Engineer: What surface does the binder cover? The target is a Campylobacter response regulator, possibly just one domain, and the binder is a nanobody.

Target: MSNNILKNDLKIMLIEPNASSAEVEKALLEHISDVGHVLVQKNPLGALNLLRLSNSFSMIIAEINMPKINGFDFIKNLEKNDLLGIPVILMSADESLKDRAIEIGAFGFLQKPIYFADLKAMVEQAASMIL

Starting nanobody: QVQLQESGGGLVQAGGSLRLSCAASGHTSRINATGWFRQAPGKEREFVGAIYFVTDYKSYADSVKDRFTISRDNAKNTVYLEMNNLKPEDTAVYYCAARGIGYGSSRDPDNYAYWGQGTQVTVSS

Modelled complex:
């Protein structure tokens, strides 16, 4: 099946402060056939700045445990800045954060370590909501 | 775009049970959650409970916790509210509402884009 038929047009913002984790997560995302671009940001302030300048991102995948502005604060900043309609998937090694993540508006939650099958299913579910 | 239809309301004695249905039609692929709200005469609309479709996360108001259960039949595009051990104070018009992707509490009716017309539940003592 050619890329022209599938439209590799998903542009994903990946917010992950740990460089080794970001490399693995980006590589996994790039193996999903519908994903055309993965932009990595080490901190949520940089991600917010890019989102204010561009609304071309299909979804955001973010680590919860980040200094100063954690993943929960990041979602609150999206709401405050009227950056609605972008599905946010939160990641954490701490499964106990799942219910809180969903309650504040995350589209989904992925427990680390991230397995390809779970990531692929989540990305495809999020993509189906924006089409 | 999306139409919601509640059914299953009626008159029941205290301690009884009812099952409400919320059937969705139209462009339902964009719906991420369904909420149940109720409004008694002279009172403001209040949150009863909600279900998120992707995560199967469920939330309930404290007043109905352990008595009410929300479930979903994806094949029928229908969400159910099973109400057990009903009390006279549960008497209200019950509404289902639907929302897409968004940030903000499932408890806030302003976060829901689509609403049904409501179904009356009357609990006699």

Analyst: It covers a largely hydrophobic patch of helices, strands and loops, including target L78, L84, I102, F107 and M129, with acidic E79, D99 and E103 alongside. All structures and outcomes here are computed, not measured. Numbering is sequential along each chain rather than by an antibody scheme.

Engineer: The first round is N32A+G104D. Binder N32 in CDR1 rests on target M129, while G104 in CDR3 grazes target E79, E103 and I104. Would you expect this to destabilise the complex?

Analyst: Yes, it is likely destabilised severely, and no reliable pose emerges. Aspartate near the target's glutamates may be repelled, but alanine's smaller reach could matter too.

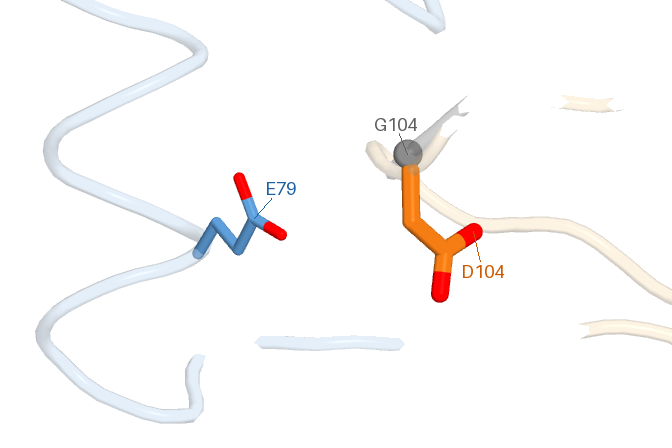
G104D beside target E79, with the old side chain gray, the new one orange and target residues blue. Each close-up shows one of several predicted models, with close polar atoms joined by dashes; the text counts only contacts that most of the models share.

Engineer: In CDR3, I101 contacts target G85, P87, F107 and M129, and G102 brushes target G105. Binder Y103 nestles among target I75, L78, E79, L84, V88 and G105, hydrogen-bonding to the I86 backbone. Would dropping I101V+G102P+Y103F mean missing a better binder?

Analyst: No, drop it; predicted binding declines. Valine keeps only target P87, proline makes no lasting contact, and phenylalanine lies against G85 instead. The loop seems to slip from its hydrophobic site, and new polar contacts elsewhere do not compensate.

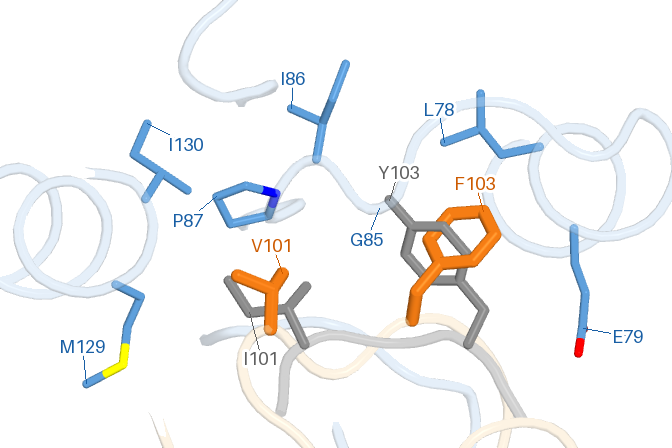
Y103F and I101V near target L78, E79, P87 and M129.

Engineer: Binder S29 and I31 in CDR1 skim target M129, and Y103 still occupies that hydrophobic site. How would binding shift with S29K+I31L+Y103M?

Analyst: It would likely weaken. Both CDR1 replacements stay peripheral, and methionine finds no stable contact. Vacating the tyrosine's site is the plausible cost, though it is not isolated.

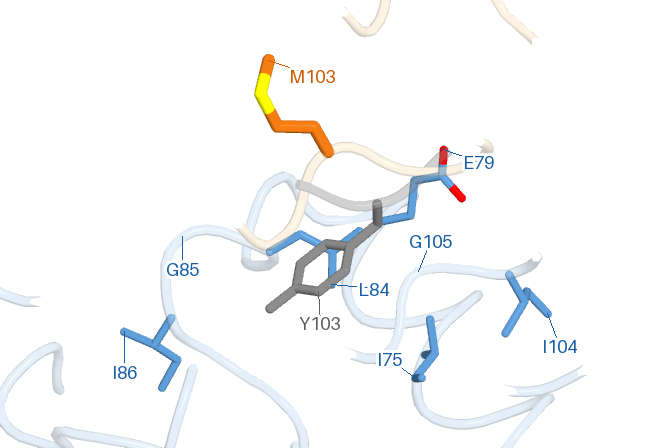
Y103M near target I75, E79 and L84.

Engineer: G102R+Y103L replaces the glycine grazing target G105 and that same tyrosine. Does it bind less or more avidly than the parent sequence?

Analyst: More avidly, by prediction, so it becomes the parent sequence. Leucine contacts target I75, L78, L84 and V88, and its backbone hydrogen-bonds with that of L84. Arginine only skims L84 and G105. Branched leucine may fit where phenylalanine and methionine do not, although its partner mutation could contribute. Binder R107 forms a salt bridge with target E103, but does so in the previous two variants too.

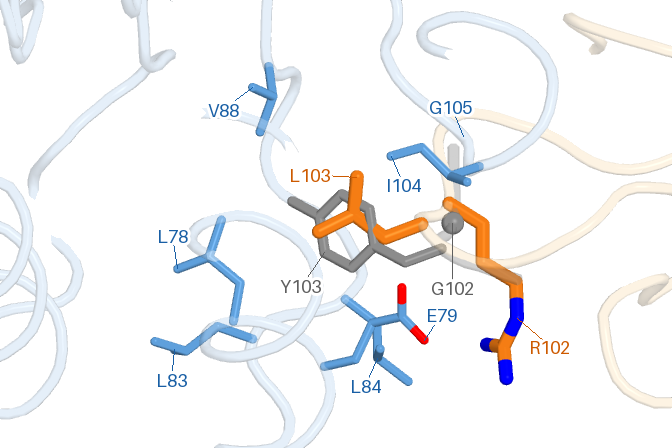
Y103L and G102R near target L78, L84 and V88.

Engineer: Binder I101 now touches target P87, F107 and M129, and binder G104 shares a backbone hydrogen bond with target I104. Is I101N+G104D worse at binding?

Analyst: Yes, it is predicted to be worse. Asparagine bonds to the target's G85 backbone and keeps F107, but loses P87 and M129. Aspartate gives up the backbone bond and hovers near target E79 and L84. Both polar groups may suit these surroundings poorly.

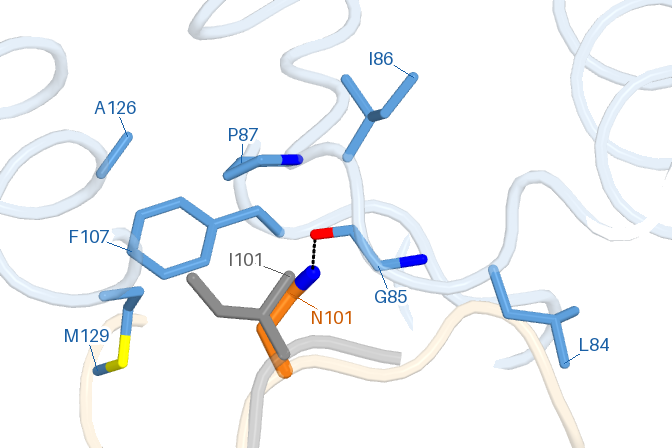
I101N near target G85, P87, F107 and M129.

Engineer: Binder V54 in CDR2 leans on target F107, while S29 and CDR3's R99 lightly touch target M129 and G105, respectively. How does S29V+V54H+R99T affect the thermodynamic favourability of binding?

Analyst: It drops steeply in the prediction, leaving no dependable pose. Histidine may be too bulky or polar for the valine's place, but the three mutations cannot be separated.

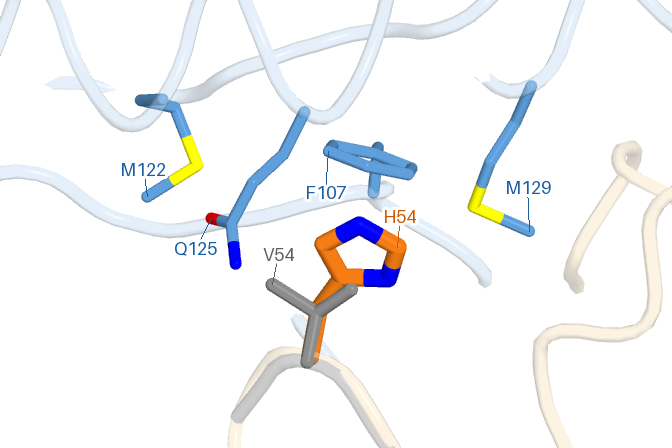
V54H overlaid on the parent sequence's pose, near target F107, M122, Q125 and M129.

Engineer: Binder N32 rests on target M129, and Y52 in CDR2 on target I102. Would you expect N32L+Y52H to destabilise the complex?

Analyst: No, it is likely stabilised, and both mutations carry forward. Leucine reaches target F107 as well as M129. Histidine keeps I102 and adds hydrogen bonds to the target backbone at A106 and F107. Binder T55 and R102 also settle against target K98 and L84, respectively. Fuller hydrophobic cover and a smaller ring that bonds to backbone could both help.

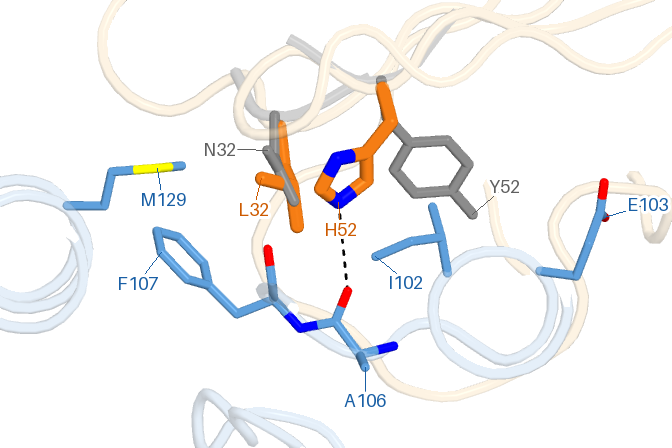
Y52H and N32L near target I102, A106, F107 and M129.

Engineer: Binder R30 in CDR1 only brushes target M129 and L131, and R99 target G105. I'm tempted to drop R30G+R99F. Would I miss a better binder?

Analyst: No, predicted binding falls sharply, with no credible pose. Such faint contacts do not explain it. The arginines might support loop shape or complement the target's acidic residues.

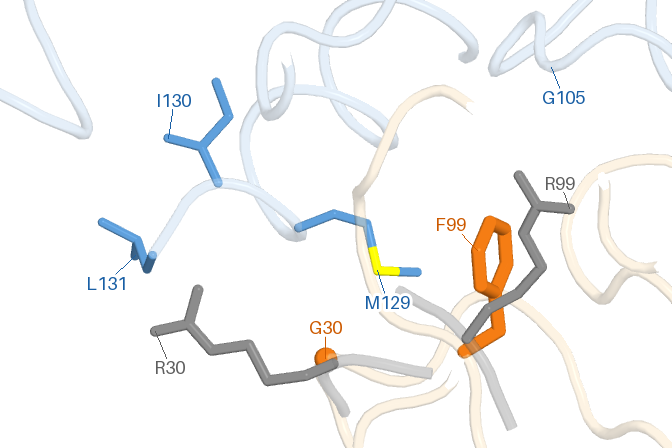
R30G and R99F near target G105, M129 and L131.

Engineer: Binder T55 in CDR2 contacts target K98 and I102, and I101 spans target G85, P87, F107 and M129. Binder S105 grazes target E103 and I104. How would T55N+I101L+S105A shift binding?

Analyst: It would likely weaken greatly. Asparagine trades its packing for a bond to the target's F109 backbone, leucine misses F107, and alanine stays marginal. Binder H52 loses its backbone bonds and L103 loses target I75, suggesting that small shape changes unsettle both loops.

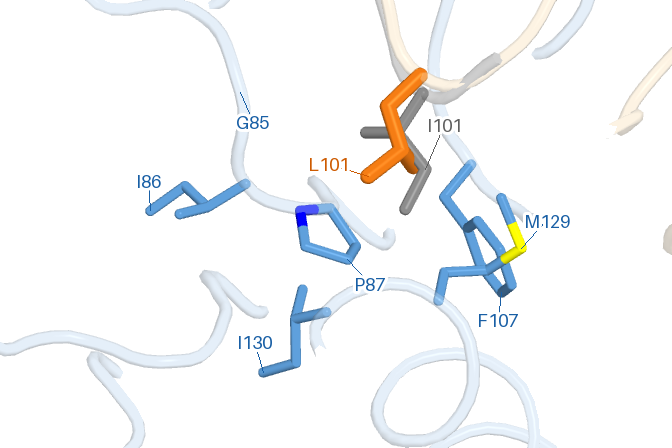
I101L near target G85, P87, F107 and M129.

Engineer: Binder T34 in CDR1 has no lasting target contact, and S105 remains marginal. Binder S106 in CDR3 hydrogen-bonds to target E103, including backbone to backbone. Does T34M+S105G+S106M bind less or more avidly?

Analyst: More avidly, in the model, making it the new parent sequence. Binder M106 keeps the backbone bond and lies against target I102 and E103, while M34 and G105 contribute little direct contact. Binder L103 gains target E79 but loses V88, and I101 loses G85 and P87. Methionine's added packing may outweigh those losses, though the credit is shared.

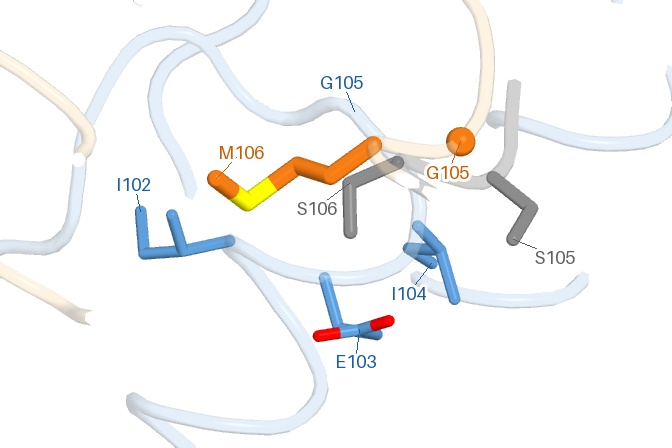
S106M and S105G near target I102, E103, I104 and G105.

Engineer: Binder H52 touches target I102 and bonds to the F107 backbone. Binder Y57 in CDR2 covers target D99, I102 and E103, hydrogen-bonding to E103, which also pairs with binder R107. Is H52E+Y57W+R107W worse?

Analyst: Yes, far worse by prediction, and no convincing pose remains. Adding a negative charge and removing a positive one near an acidic helix probably hurts, and the tryptophans may crowd it.

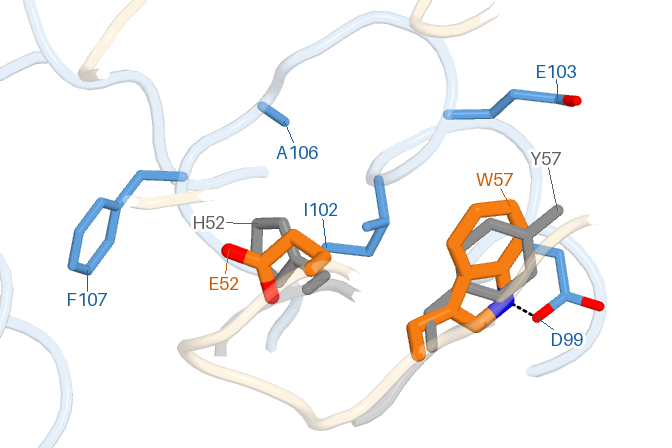
Y57W and H52E near target D99, I102, E103 and F107.

Engineer: Binder L32 sits on target F107 and M129, and S59 in CDR2 hydrogen-bonds to target E103. How does L32D+S59H affect the favourability of binding?

Analyst: Computed favourability goes down sharply. Both replacements keep those contacts, but aspartate puts a charge against hydrophobic side chains, which is probably costly. Binder I101 loses target F107 and M129, and binder D108 approaches the like-charged target E79. A new salt bridge from binder R102 to target D82 does not rescue it.

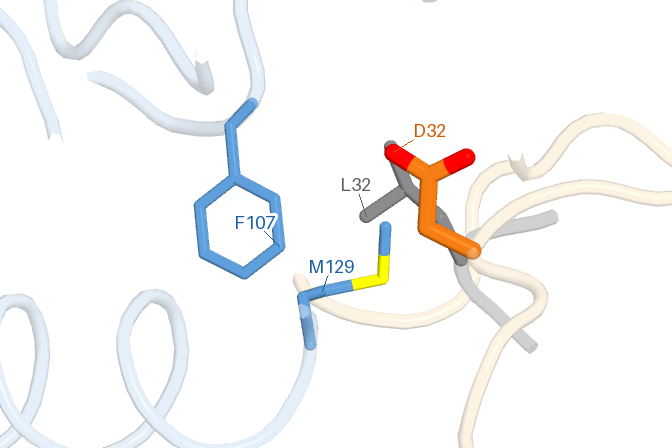
L32D beside target F107 and M129.

Engineer: Binder R102 lies against target L84, and R107 forms its salt bridge with target E103. Would R102G+R107Y destabilise the complex?

Analyst: Yes, it is likely destabilised greatly. Glycine only skims target G85 and G105, tyrosine scarcely reaches E103, and binder L103 loses its backbone bond with target L84. Losing both positive charges near an acidic surface may add to the cost.

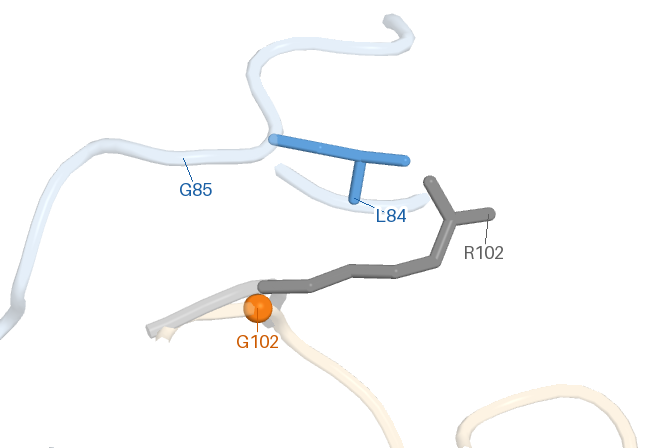
R102G near target L84 and G85.

Engineer: Binder R30 now contacts target L131 and bonds to its backbone, while Y57 still covers target D99, I102 and E103. Would dropping R30F+Y57G mean missing a better binder?

Analyst: No, predicted binding declines. Phenylalanine merely brushes target M129 and glycine I102, while binder L103 loses target I75 and E79. Releasing two separate anchors probably loosens the fit.

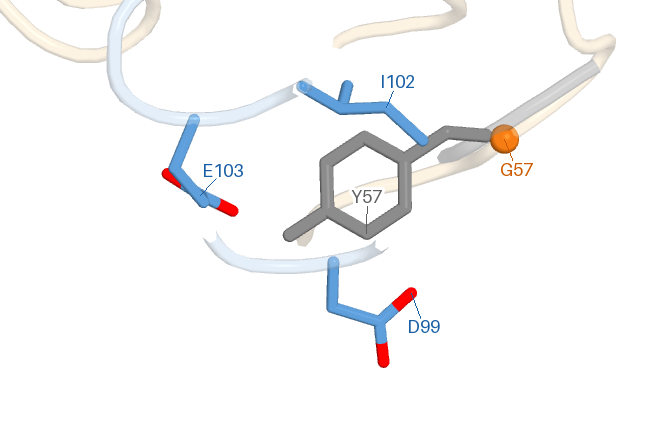
Y57G near target D99, I102 and E103.

Engineer: Binder S29 grazes target M129, Y57 bonds to target E103, and I101 rests on target F107 and M129. How would S29D+Y57F+I101N shift binding?

Analyst: It would likely weaken greatly. Aspartate stays peripheral, and phenylalanine keeps the packing but lacks the hydroxyl that bonds to E103. Asparagine leaves target F107 and M129 for P87 and the G85 backbone. Again, a new hydrogen bond seems a poor exchange for isoleucine's hydrophobic contact, though all three mutations may contribute.

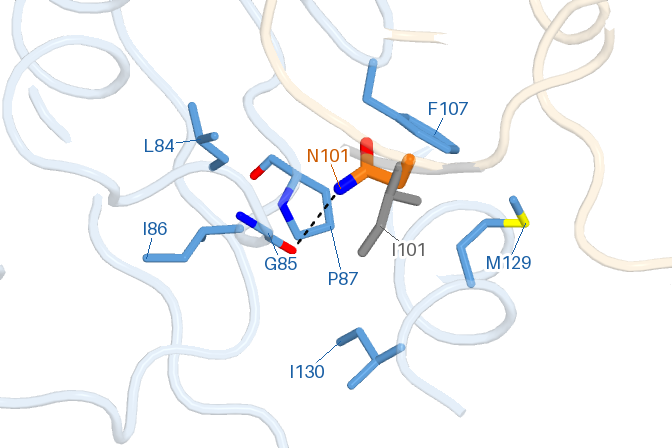
I101N near target G85, P87, F107 and M129.

Engineer: Which design is best overall, and what does this target want?

Analyst: The best carries N32L+T34M+Y52H+G102R+Y103L+S105G+S106M. It is predicted to bind far better than the start, with a confidently modelled interface.

Final nanobody: QVQLQESGGGLVQAGGSLRLSCAASGHTSRILAMGWFRQAPGKEREFVGAIHFVTDYKSYADSVKDRFTISRDNAKNTVYLEMNNLKPEDTAVYYCAARGIRLGGMRDPDNYAYWGQGTQVTVSS

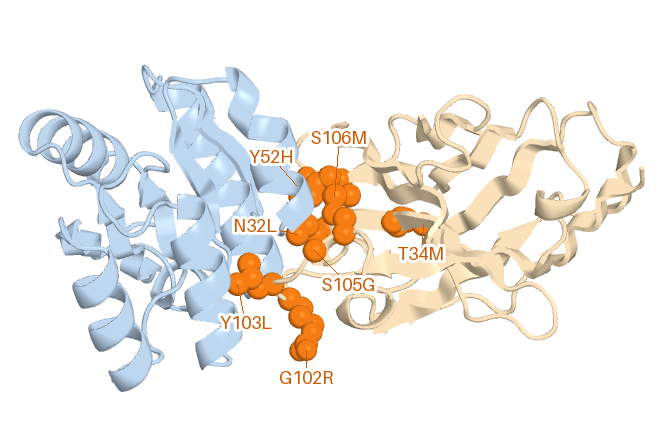
The final complex, with the target pale blue, the binder pale orange and side chains that differ from the start as orange spheres.

Analyst: The predictions favour branched hydrophobic side chains in two places: binder L103 among target I75, L78 and L84, and binder L32, V54 and I101 around target F107. Against target I102, they favour binder H52, which also bonds to nearby backbone, with T55 and M106 adding packing. Target E103 suits hydrogen-bond donors and positive charge, supplied by binder Y57, S59 and R107. Binder R30 and R102 hold target L131 and L84, respectively.

Since mutations come in groups, each preference is an inference. The predictions argue against acidic residues at binder positions 32, 52 and 104, against replacing I101 or Y57, and against removing the binder's arginines at 30, 99, 102 and 107, even where direct contact looks faint.